# Shaping a nanobody around a glycine on a winged helix protein

A glycine has no side chain to cover its backbone, so it lets a binder come unusually close. One sits among the hydrophobic residues of a strand in our target, a conserved virulence factor B-like winged helix domain-containing protein.

Target sequence: MELQEGDKVDLIIGVQTALGYTVLINETYEGLLYNNEVFSDVEEGMKTYGYIKKIREDEKIDVSLRPQGFKNVIDEDVEKILRKLEEKGPLMLTDKSSPEAIKFRLQMSKKAFKRAVGSLYKQRKIQIFEDRIELIKKN

Starting nanobody: QVQLVESGGGLVQVGGSLRLSCVVSGSIPGIFLTGWYRQAPGKRREMVADIFVKYPPNYAGSVKGRFTISRDNAKKTSYLQMNNVKPEDTGVYYCRLFSSSLYWGQGTQVTVSS

The predicted pose of the binder on its target:
């Protein structure tokens, strides 16, 4: 799973149930936005942003509309990854890479790497593969 | 209860056209995202095109200008029109939707031959 608690994600708001709204996270993962996390302005079919609140052991995902913690300076990590992709081509690192490999190649923590990659994916600047990350070609 | 059934796959010549269909069976409350993915042998499944409600379609760069996604809500059907097909378009094509849950179809084979 590529998501971490606290990550900012894209949400598509689905059908309301007794517990809350079903959501699609980053167009990939299913989740739940509990009714007690809905403060205003949420309706079925809405696209919005949210945050990973909890990833359960059974891989069920709870989300929130509020930030779940501190913010890192993601822009610096994002720029570093973009620079590597522009200069060297595909980056042979993924969320399954060891923290040591990531630190060696990028001089950043695995947590920071995952967050920066998530940001680039949201911006539609990269494609994520099982074994590598590539720039999305722009015309 | 809800099932996605793809059809329209098969053999097509380079430069030719093919239209894939995905029919939703069963009762669903609404469709917020409809998409098409493909997987070639030995490669990962990749997004080809999608439609999110109220937004223009989105396409993978490799198919932009050649493929068109559309849907007919009355028939609960999604279409992928494939024009000017290339050998690299060969693979299994899956439809996907999000409504009360995330659903995938079983896939339909597309083979591009010279």
């Amino acid at each position: 799973m590529e998501l971490q608690e606290g990550d900012k994600v894209d949400l598509i708001i689905g059908v309301q149930t007794a517990l809350g709204y079903t959501v699609l996270i980053n167009e990939t993962y299913e989740g739940l936005l509990y009714n007690n996390e809905v403060f205003s302005d949420v309706e079925e079919g809405m696209k919005t942003y949210g945050y990973i609140k909890k990833i359960r052991e059974d891989e069920k995902i709870d989300v929130s509309l509020r930030p779940q913690g501190f913010k890192n300076v993601i822009d610096e990590d994002v720029e570093k990854i973009l620079r590597k992709l522009e200069e060297k081509g595909p980056l042979m690192l993924t969320d399954k890479s060891s923290p040591e490999a990531i630190k060696f190649r990028l001089q950043m923590s695995k947590k920071a790497f995952k967050r920066a990659v998530g940001s680039l994916y949201k911006q539609r600047k990269i494609q994520i593969f099982e074994d590598r990350i590539e720039l999305i070609k722009k015309n | 209860q809800v099932q996605l059934v793809e059809s329209g796959g098969g053999l097509v010549q380079v430069g030719g056209s093919l239209r894939l269909s995905c029919v939703v069976s069963g009762s669903i409350p609404g469709i917020f995202l409809t998409g098409w993915y493909r997987q070639a042998p030995g490669k990962r499944r990749e997004m080809v095109a999608d439609i999110f409600v109220k937004y223009p379609p989105n396409y993978a760069g490799s198919v932009k200008g050649r493929f068109t996604i559309s849907r007919d809500n009355a028939k609960k059907t999604s279409y992928l029109q494939m024009n000017n097909v290339k050998p690299e378009d060969t693979g299994v094509y899956y439809c996907r939707l999000f409504s009360s849950s995330l659903y995938w179809g079983q896939g339909t084979q597309v083979t591009v031959s010279s």

That glycine is the target's G14. I12, V15 and L24 lie nearby, and the glutamates E27, E30, E43 and E44 make the site's surroundings acidic. Numbering runs sequentially along each chain, with no antibody scheme.

All structures here are predictions, and every effect on binding is computed from them rather than measured. Each variant is compared with the parent sequence, the best design up to that point.

## The loops around target V15 and E27

What happens with G30→R in the nanobody's CDR1 and S100→D in CDR3?

Result: The predicted effect is positive, and this variant becomes the parent sequence. G30 had no lasting contact, whereas the long, positive R30 forms a salt bridge with target E44. D100 stays against target V15 and adds a backbone hydrogen bond to T22, while binder S99 pairs its backbone with that of V15. Either substitution could be responsible.

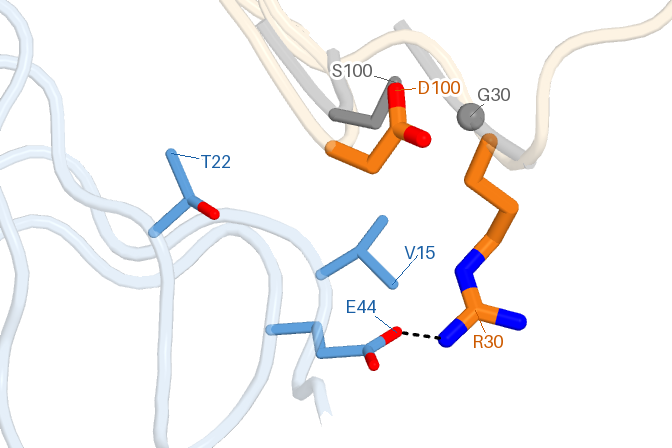
G30→R and S100→D near target V15, T22 and E44, with old side chains in gray, new ones in orange and target residues in blue. Dashes in these pictures mark polar contacts in a single prediction; the text follows the consensus of the predictions, so the two can differ.

How does L33→G in CDR1 fare alongside R96→L in CDR3?

Result: The variant ranks far lower and has no reliable pose. L33 only grazed target I12, L24 and E27, while R96 hydrogen-bonded to the E27 backbone. Leucine's side chain cannot make that bond, and glycine may loosen CDR1.

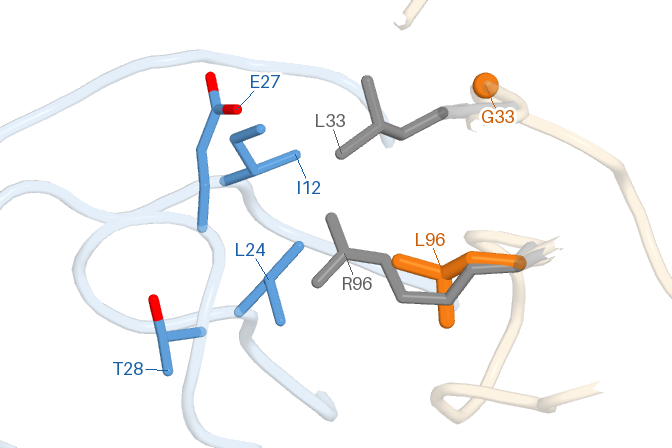
L33→G and R96→L laid onto the parent's pose, beside target I12, L24, E27 and T28.

What about F52→S in CDR2 with R96→Y?

Result: The ranking is about the same, so the parent stays. Serine gives up the ring's packing on target I12 and just brushes K47. Y96 still hydrogen-bonds to target E27, and binder L33 and Y37 gain contacts nearby. These may offset the loss of the S99 and D100 backbone bonds.

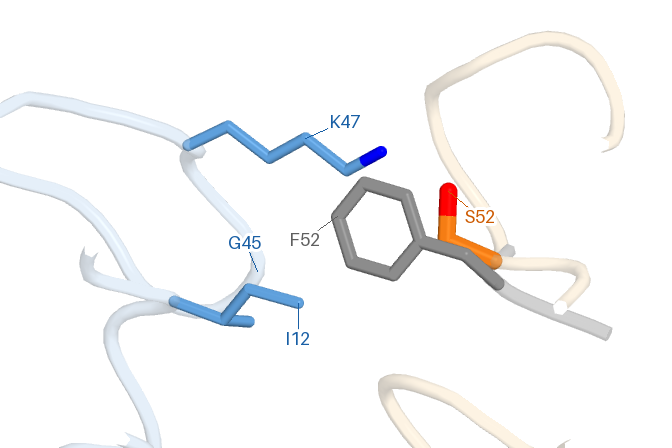
F52→S beside target I12, G45 and K47.

And if R30→G accompanies R96→F?

Result: The predicted effect is strongly negative. The salt bridge to target E44 disappears, and F96, lacking tyrosine's hydroxyl, finds no stable contact. Binder S99 and D100 also lose their backbone bonds. This hints that position 96 needs a hydrogen-bond donor, though losing R30 could explain the drop.

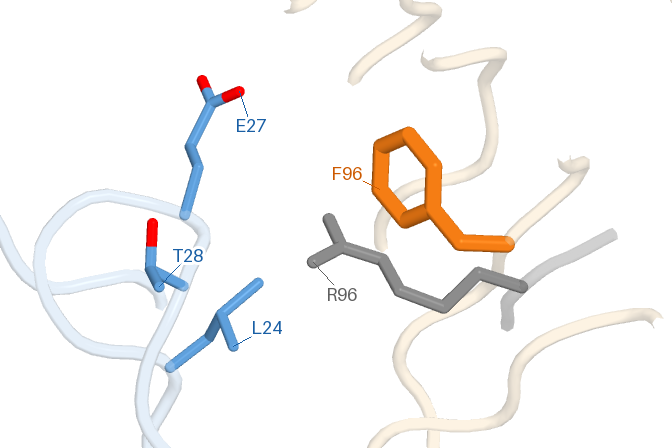
R96→F near target L24, E27 and T28.

## The surface around target G14 and L24

What comes of F32→L in CDR1 and S101→R in CDR3?

Result: The ranking hardly moves, and neither substitution is kept. Leucine covers target G14, V15, E44 and G45 as phenylalanine did, so a ring seems unnecessary here. R101 trades serine's hydrogen bond to target E30 for glancing contact with T22 and E30.

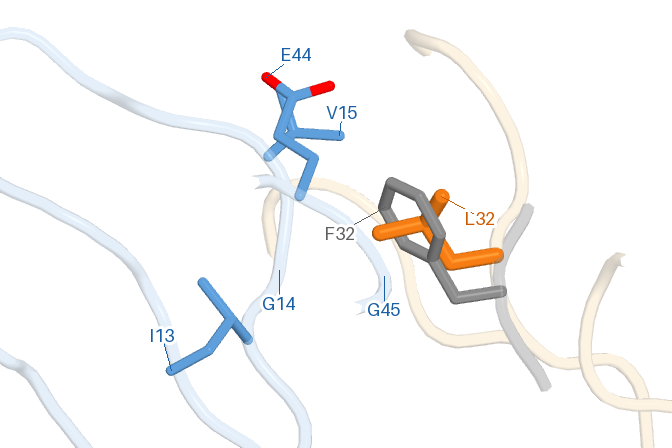
F32→L against target I13, G14, V15, E44 and G45.

How do the CDR3 neighbours F98→L and S99→D perform?

Result: They rank far lower, with no dependable complex predicted. F98 lay across target I12, G14, T22, V23 and L24, and S99 made a backbone bond to V15. Aspartate could in principle keep that bond, but its charge may suit this acidic site poorly.

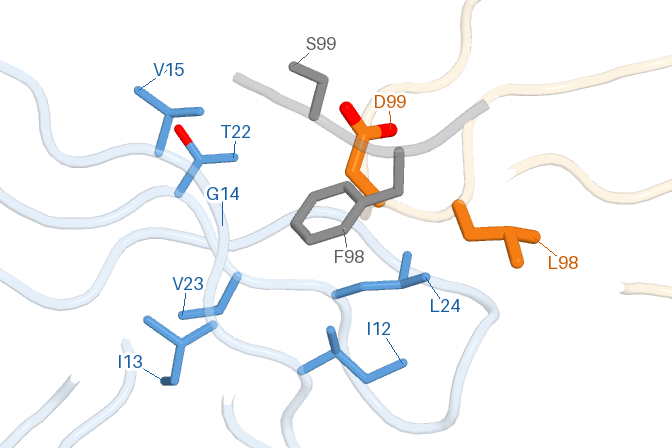
F98→L and S99→D laid onto the parent's pose, near target I12, G14, V15 and L24.

What if F98→L is paired with D50→S in CDR2?

Result: The predicted effect is strongly negative, and the pose is uncertain. D50 sits close to the like charge of target E27, so serine might be expected to relieve repulsion. Any such benefit is hidden in a variant that also shrinks the hydrophobic side chain at 98.

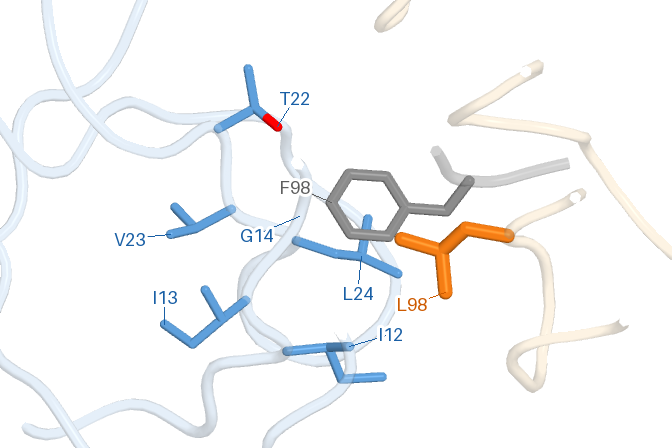
F98→L beside target I12, G14, T22 and L24.

Where do F52→N and the CDR3 substitution L102→H leave the design?

Result: It ranks far lower, without a trustworthy pose. F52 packed against target I12 and K47, while L102 rested on L24 and made a backbone bond to E30. Both replacements are more polar, and histidine may be a poor partner for the target's leucine.

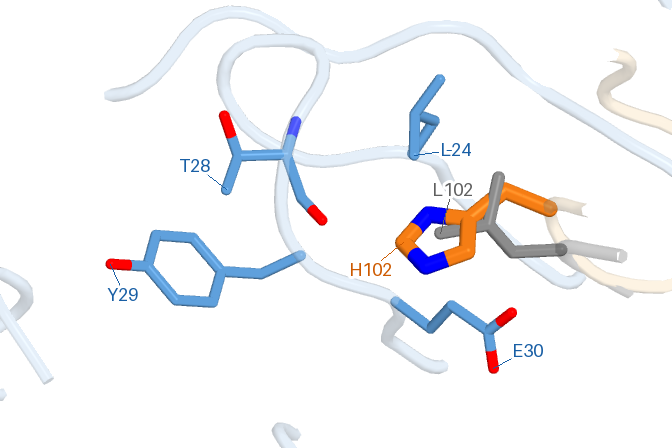
L102→H near target L24, T28, Y29 and E30.

What do F98→V and D100→G do to CDR3?

Result: The ranking falls sharply, and no placement is convincing. Valine has much less reach than the ring that spanned target I12 to L24. Glycine removes the side chain beside target V15 and may make the backbone that bonds to T22 too flexible.

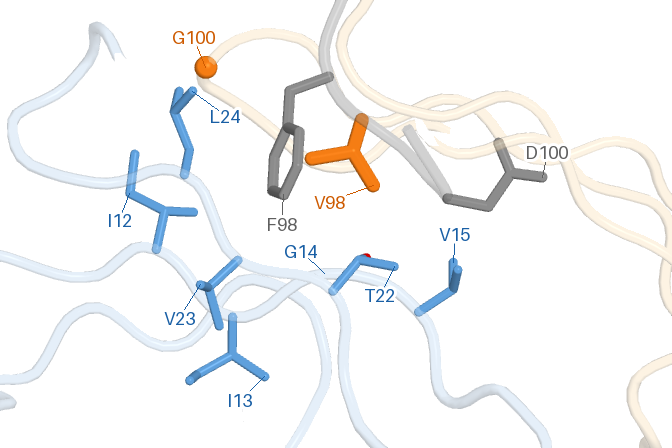
F98→V and D100→G near target I12, G14, V15, T22 and L24.

How does R30→G combine with F98→L?

Result: This variant ranks far lower and has no well-defined pose. It removes the arginine that pairs with target E44 and trims the side chain over G14. Weakening both places together may be more than this parent tolerates.

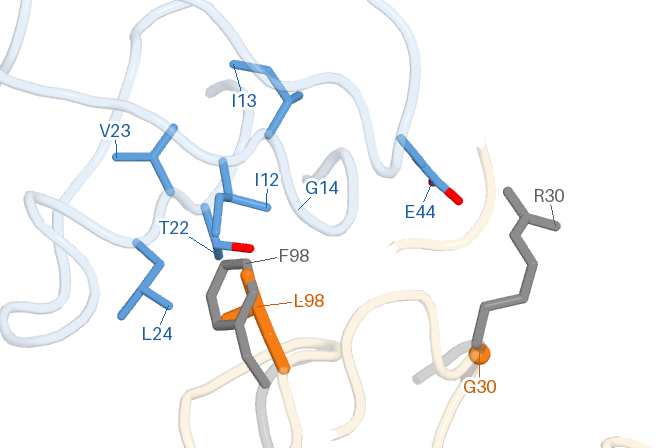
R30→G and F98→L with target I12, G14, L24 and E44.

## CDR2 and its neighbours, from target E27 to K47

What follows from F32→L with N58→R in CDR2?

Result: The variant ranks higher and becomes the parent sequence. N58 had no persistent contact, but R58 forms a salt bridge with target E27. L32 still covers target G14, V15 and G45, though it loses E44. Since F32→L appeared earlier in a neutral variant, the arginine is the likelier contributor.

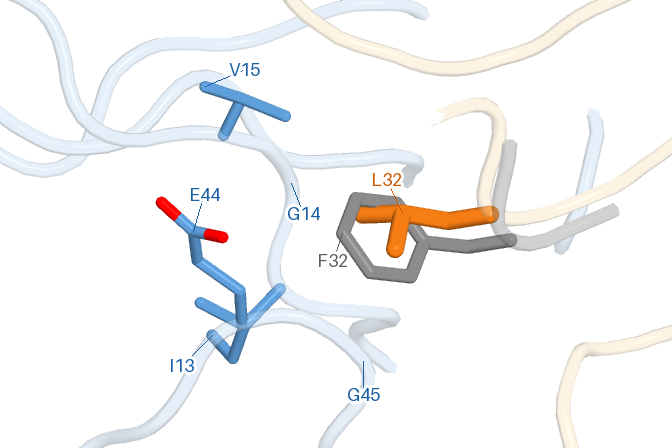
F32→L beside target G14, V15, E44 and G45.

What happens on restoring two starting residues, with R58→N and D100→S?

Result: The predicted effect is strongly negative. N58 loses the salt bridge to target E27, while S100 keeps both the packing on V15 and the backbone bond to T22. The contacts point to position 58, though aspartate at 100 may matter in ways they miss.

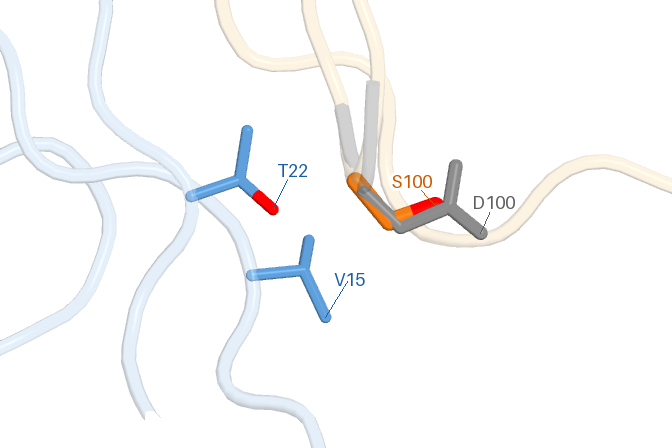
D100→S beside target V15 and T22.

How about F52→Y together with S101→R?

Result: The variant ranks lower. Y52 keeps the packing on target I12, G45 and K47 and adds a hydrogen bond to the G45 backbone. R101 turns a hydrogen bond with target E30 into a salt bridge. These look like gains, so the contacts do not explain the decline.

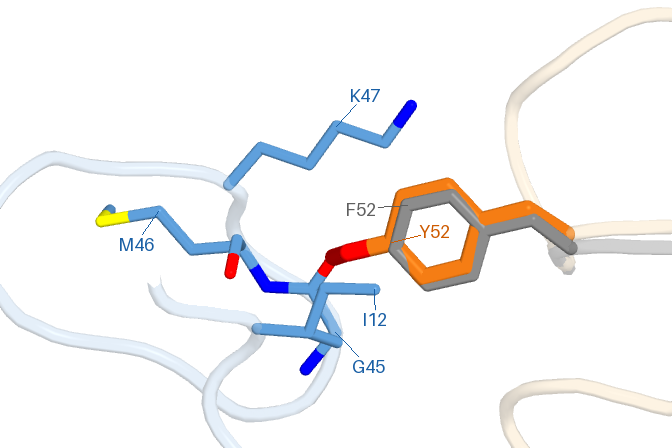
F52→Y against target I12, G45, M46 and K47.

What does this parent make of F52→N with F98→L?

Result: The predicted effect is positive, and both substitutions carry forward. N52 exchanges ring packing for a hydrogen bond to the target's G45 backbone. L98 retains target I12, G14 and L24 while releasing T22 and V23. Binder R30, L32 and K54 gain packing on target V15, E44 and E43, respectively.

Both substitutions appeared earlier in variants that ranked far lower. Perhaps removing the two rings together lets the loops settle closer, or L32 and R58 now provide the needed support.

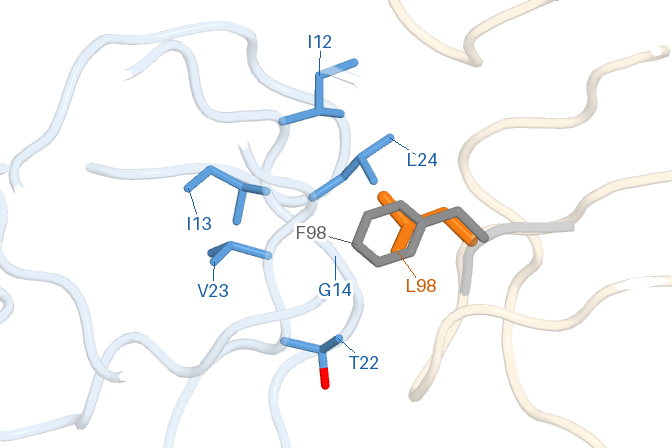
F98→L against target I12, G14, T22, V23 and L24.

## The acidic rim and the CDR3 backbone

What is the effect of D50→Y and S99→R?

Result: The variant ranks far lower, and its pose is unreliable. Tyrosine removes the like charge near target E27 but adds considerable bulk. Arginine also puts a large side chain where the binder's backbone meets target V15. Crowding at either position is plausible.

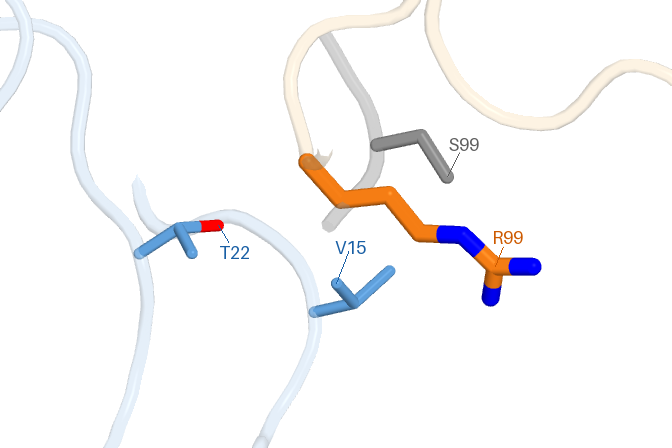
S99→R near target V15 and T22.

What about K54→N in CDR2 with L98→F?

Result: The predicted effect is negative. K54 lay along target E43, G45 and M46 and formed a salt bridge with E43, whereas N54 hydrogen-bonds to the E44 and G45 backbone. F98 regains target T22 and V23, but binder R30, Y55 and R96 lose packing on V15, M46 and L24. The lost charge pair, the larger ring or both may be the cause.

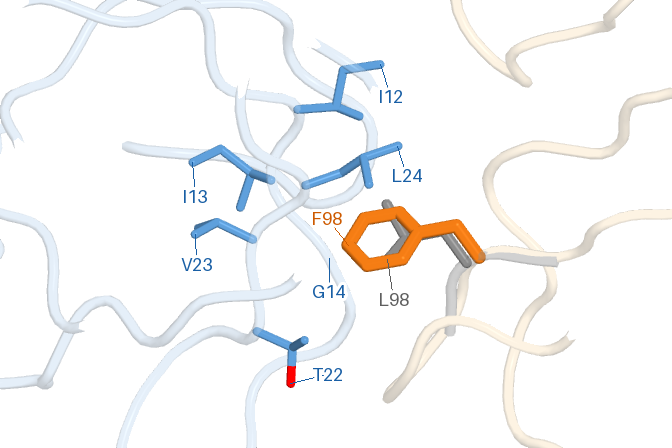
L98→F beside target I12, G14, T22, V23 and L24.

How does CDR2 respond to K54→S and R58→Y?

Result: The ranking drops steeply, with no credible pose. Neither replacement can keep its predecessor's salt bridge, to target E43 or E27. Those charges probably help position the loop, even though R58 also lies near the positive target K47.

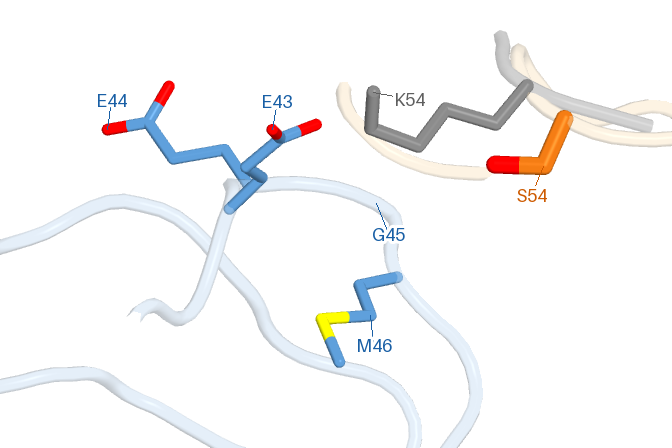
K54→S laid onto the parent's pose, near target E43, E44, G45 and M46.

And what of R96→E with S99→D?

Result: The predicted effect is strongly negative, and the complex is poorly defined. R96 packed on target L24 and donated a hydrogen bond to the E27 backbone, which a charged glutamate cannot do. Together with D99 at the backbone pairing to target V15, it brings negative charge toward an acidic surface, making repulsion a likely explanation.

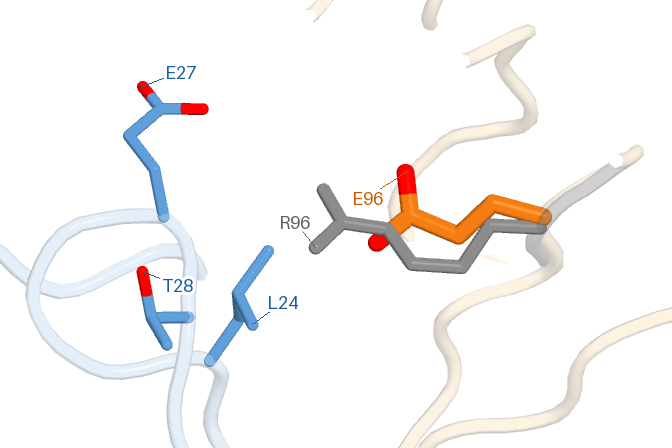
R96→E laid onto the parent's pose, beside target L24, E27 and T28.

## The whole interface

The best design carries G30→R, F32→L, F52→N, N58→R, F98→L and S100→D. It ranks far higher than the starting nanobody, and its interface is predicted with confidence.

Final nanobody: QVQLVESGGGLVQVGGSLRLSCVVSGSIPRILLTGWYRQAPGKRREMVADINVKYPPRYAGSVKGRFTISRDNAKKTSYLQMNNVKPEDTGVYYCRLLSDSLYWGQGTQVTVSS

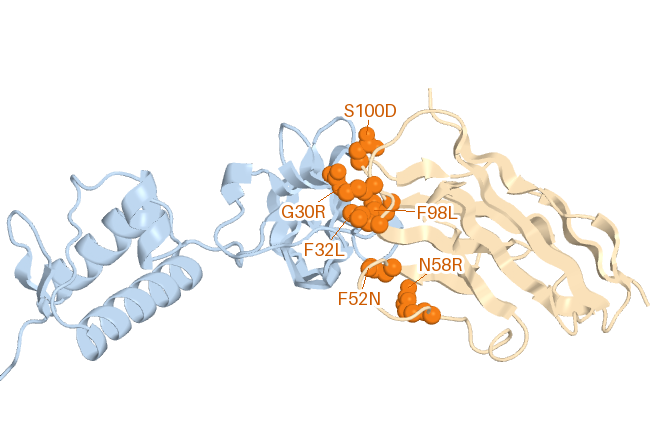
The final complex, with the target in pale blue, the binder in pale orange and side chains that differ from the start as orange spheres.

The predictions favor a hydrophobic centre ringed by positive charges. Binder L32 and L98 cover the target's I12, G14, V15 and L24 between them, with L102 also resting on L24. Leucine at 98 is favored only in the company of L32, N52 and R58. Around this centre, binder R30, K54 and R58 pair with target E44, E43 and E27.

Hydrogen bonds complete the modelled fit. Binder N52 and Y55 reach the target backbone at G45 and K47, and position 96 appears to want a donor for E27. The CDR3 stretch from S99 to L102 bonds to target V15, T22 and E30, largely through its own backbone.

The predictions argue against removing the rim's positive charges, adding acids at 96 and 99, or putting bulky residues at 50 and 99. Arginine at 101 shows no advantage, so not every target glutamate needs a charged partner. Because the substitutions all came in pairs, these preferences are best read as applying to combinations.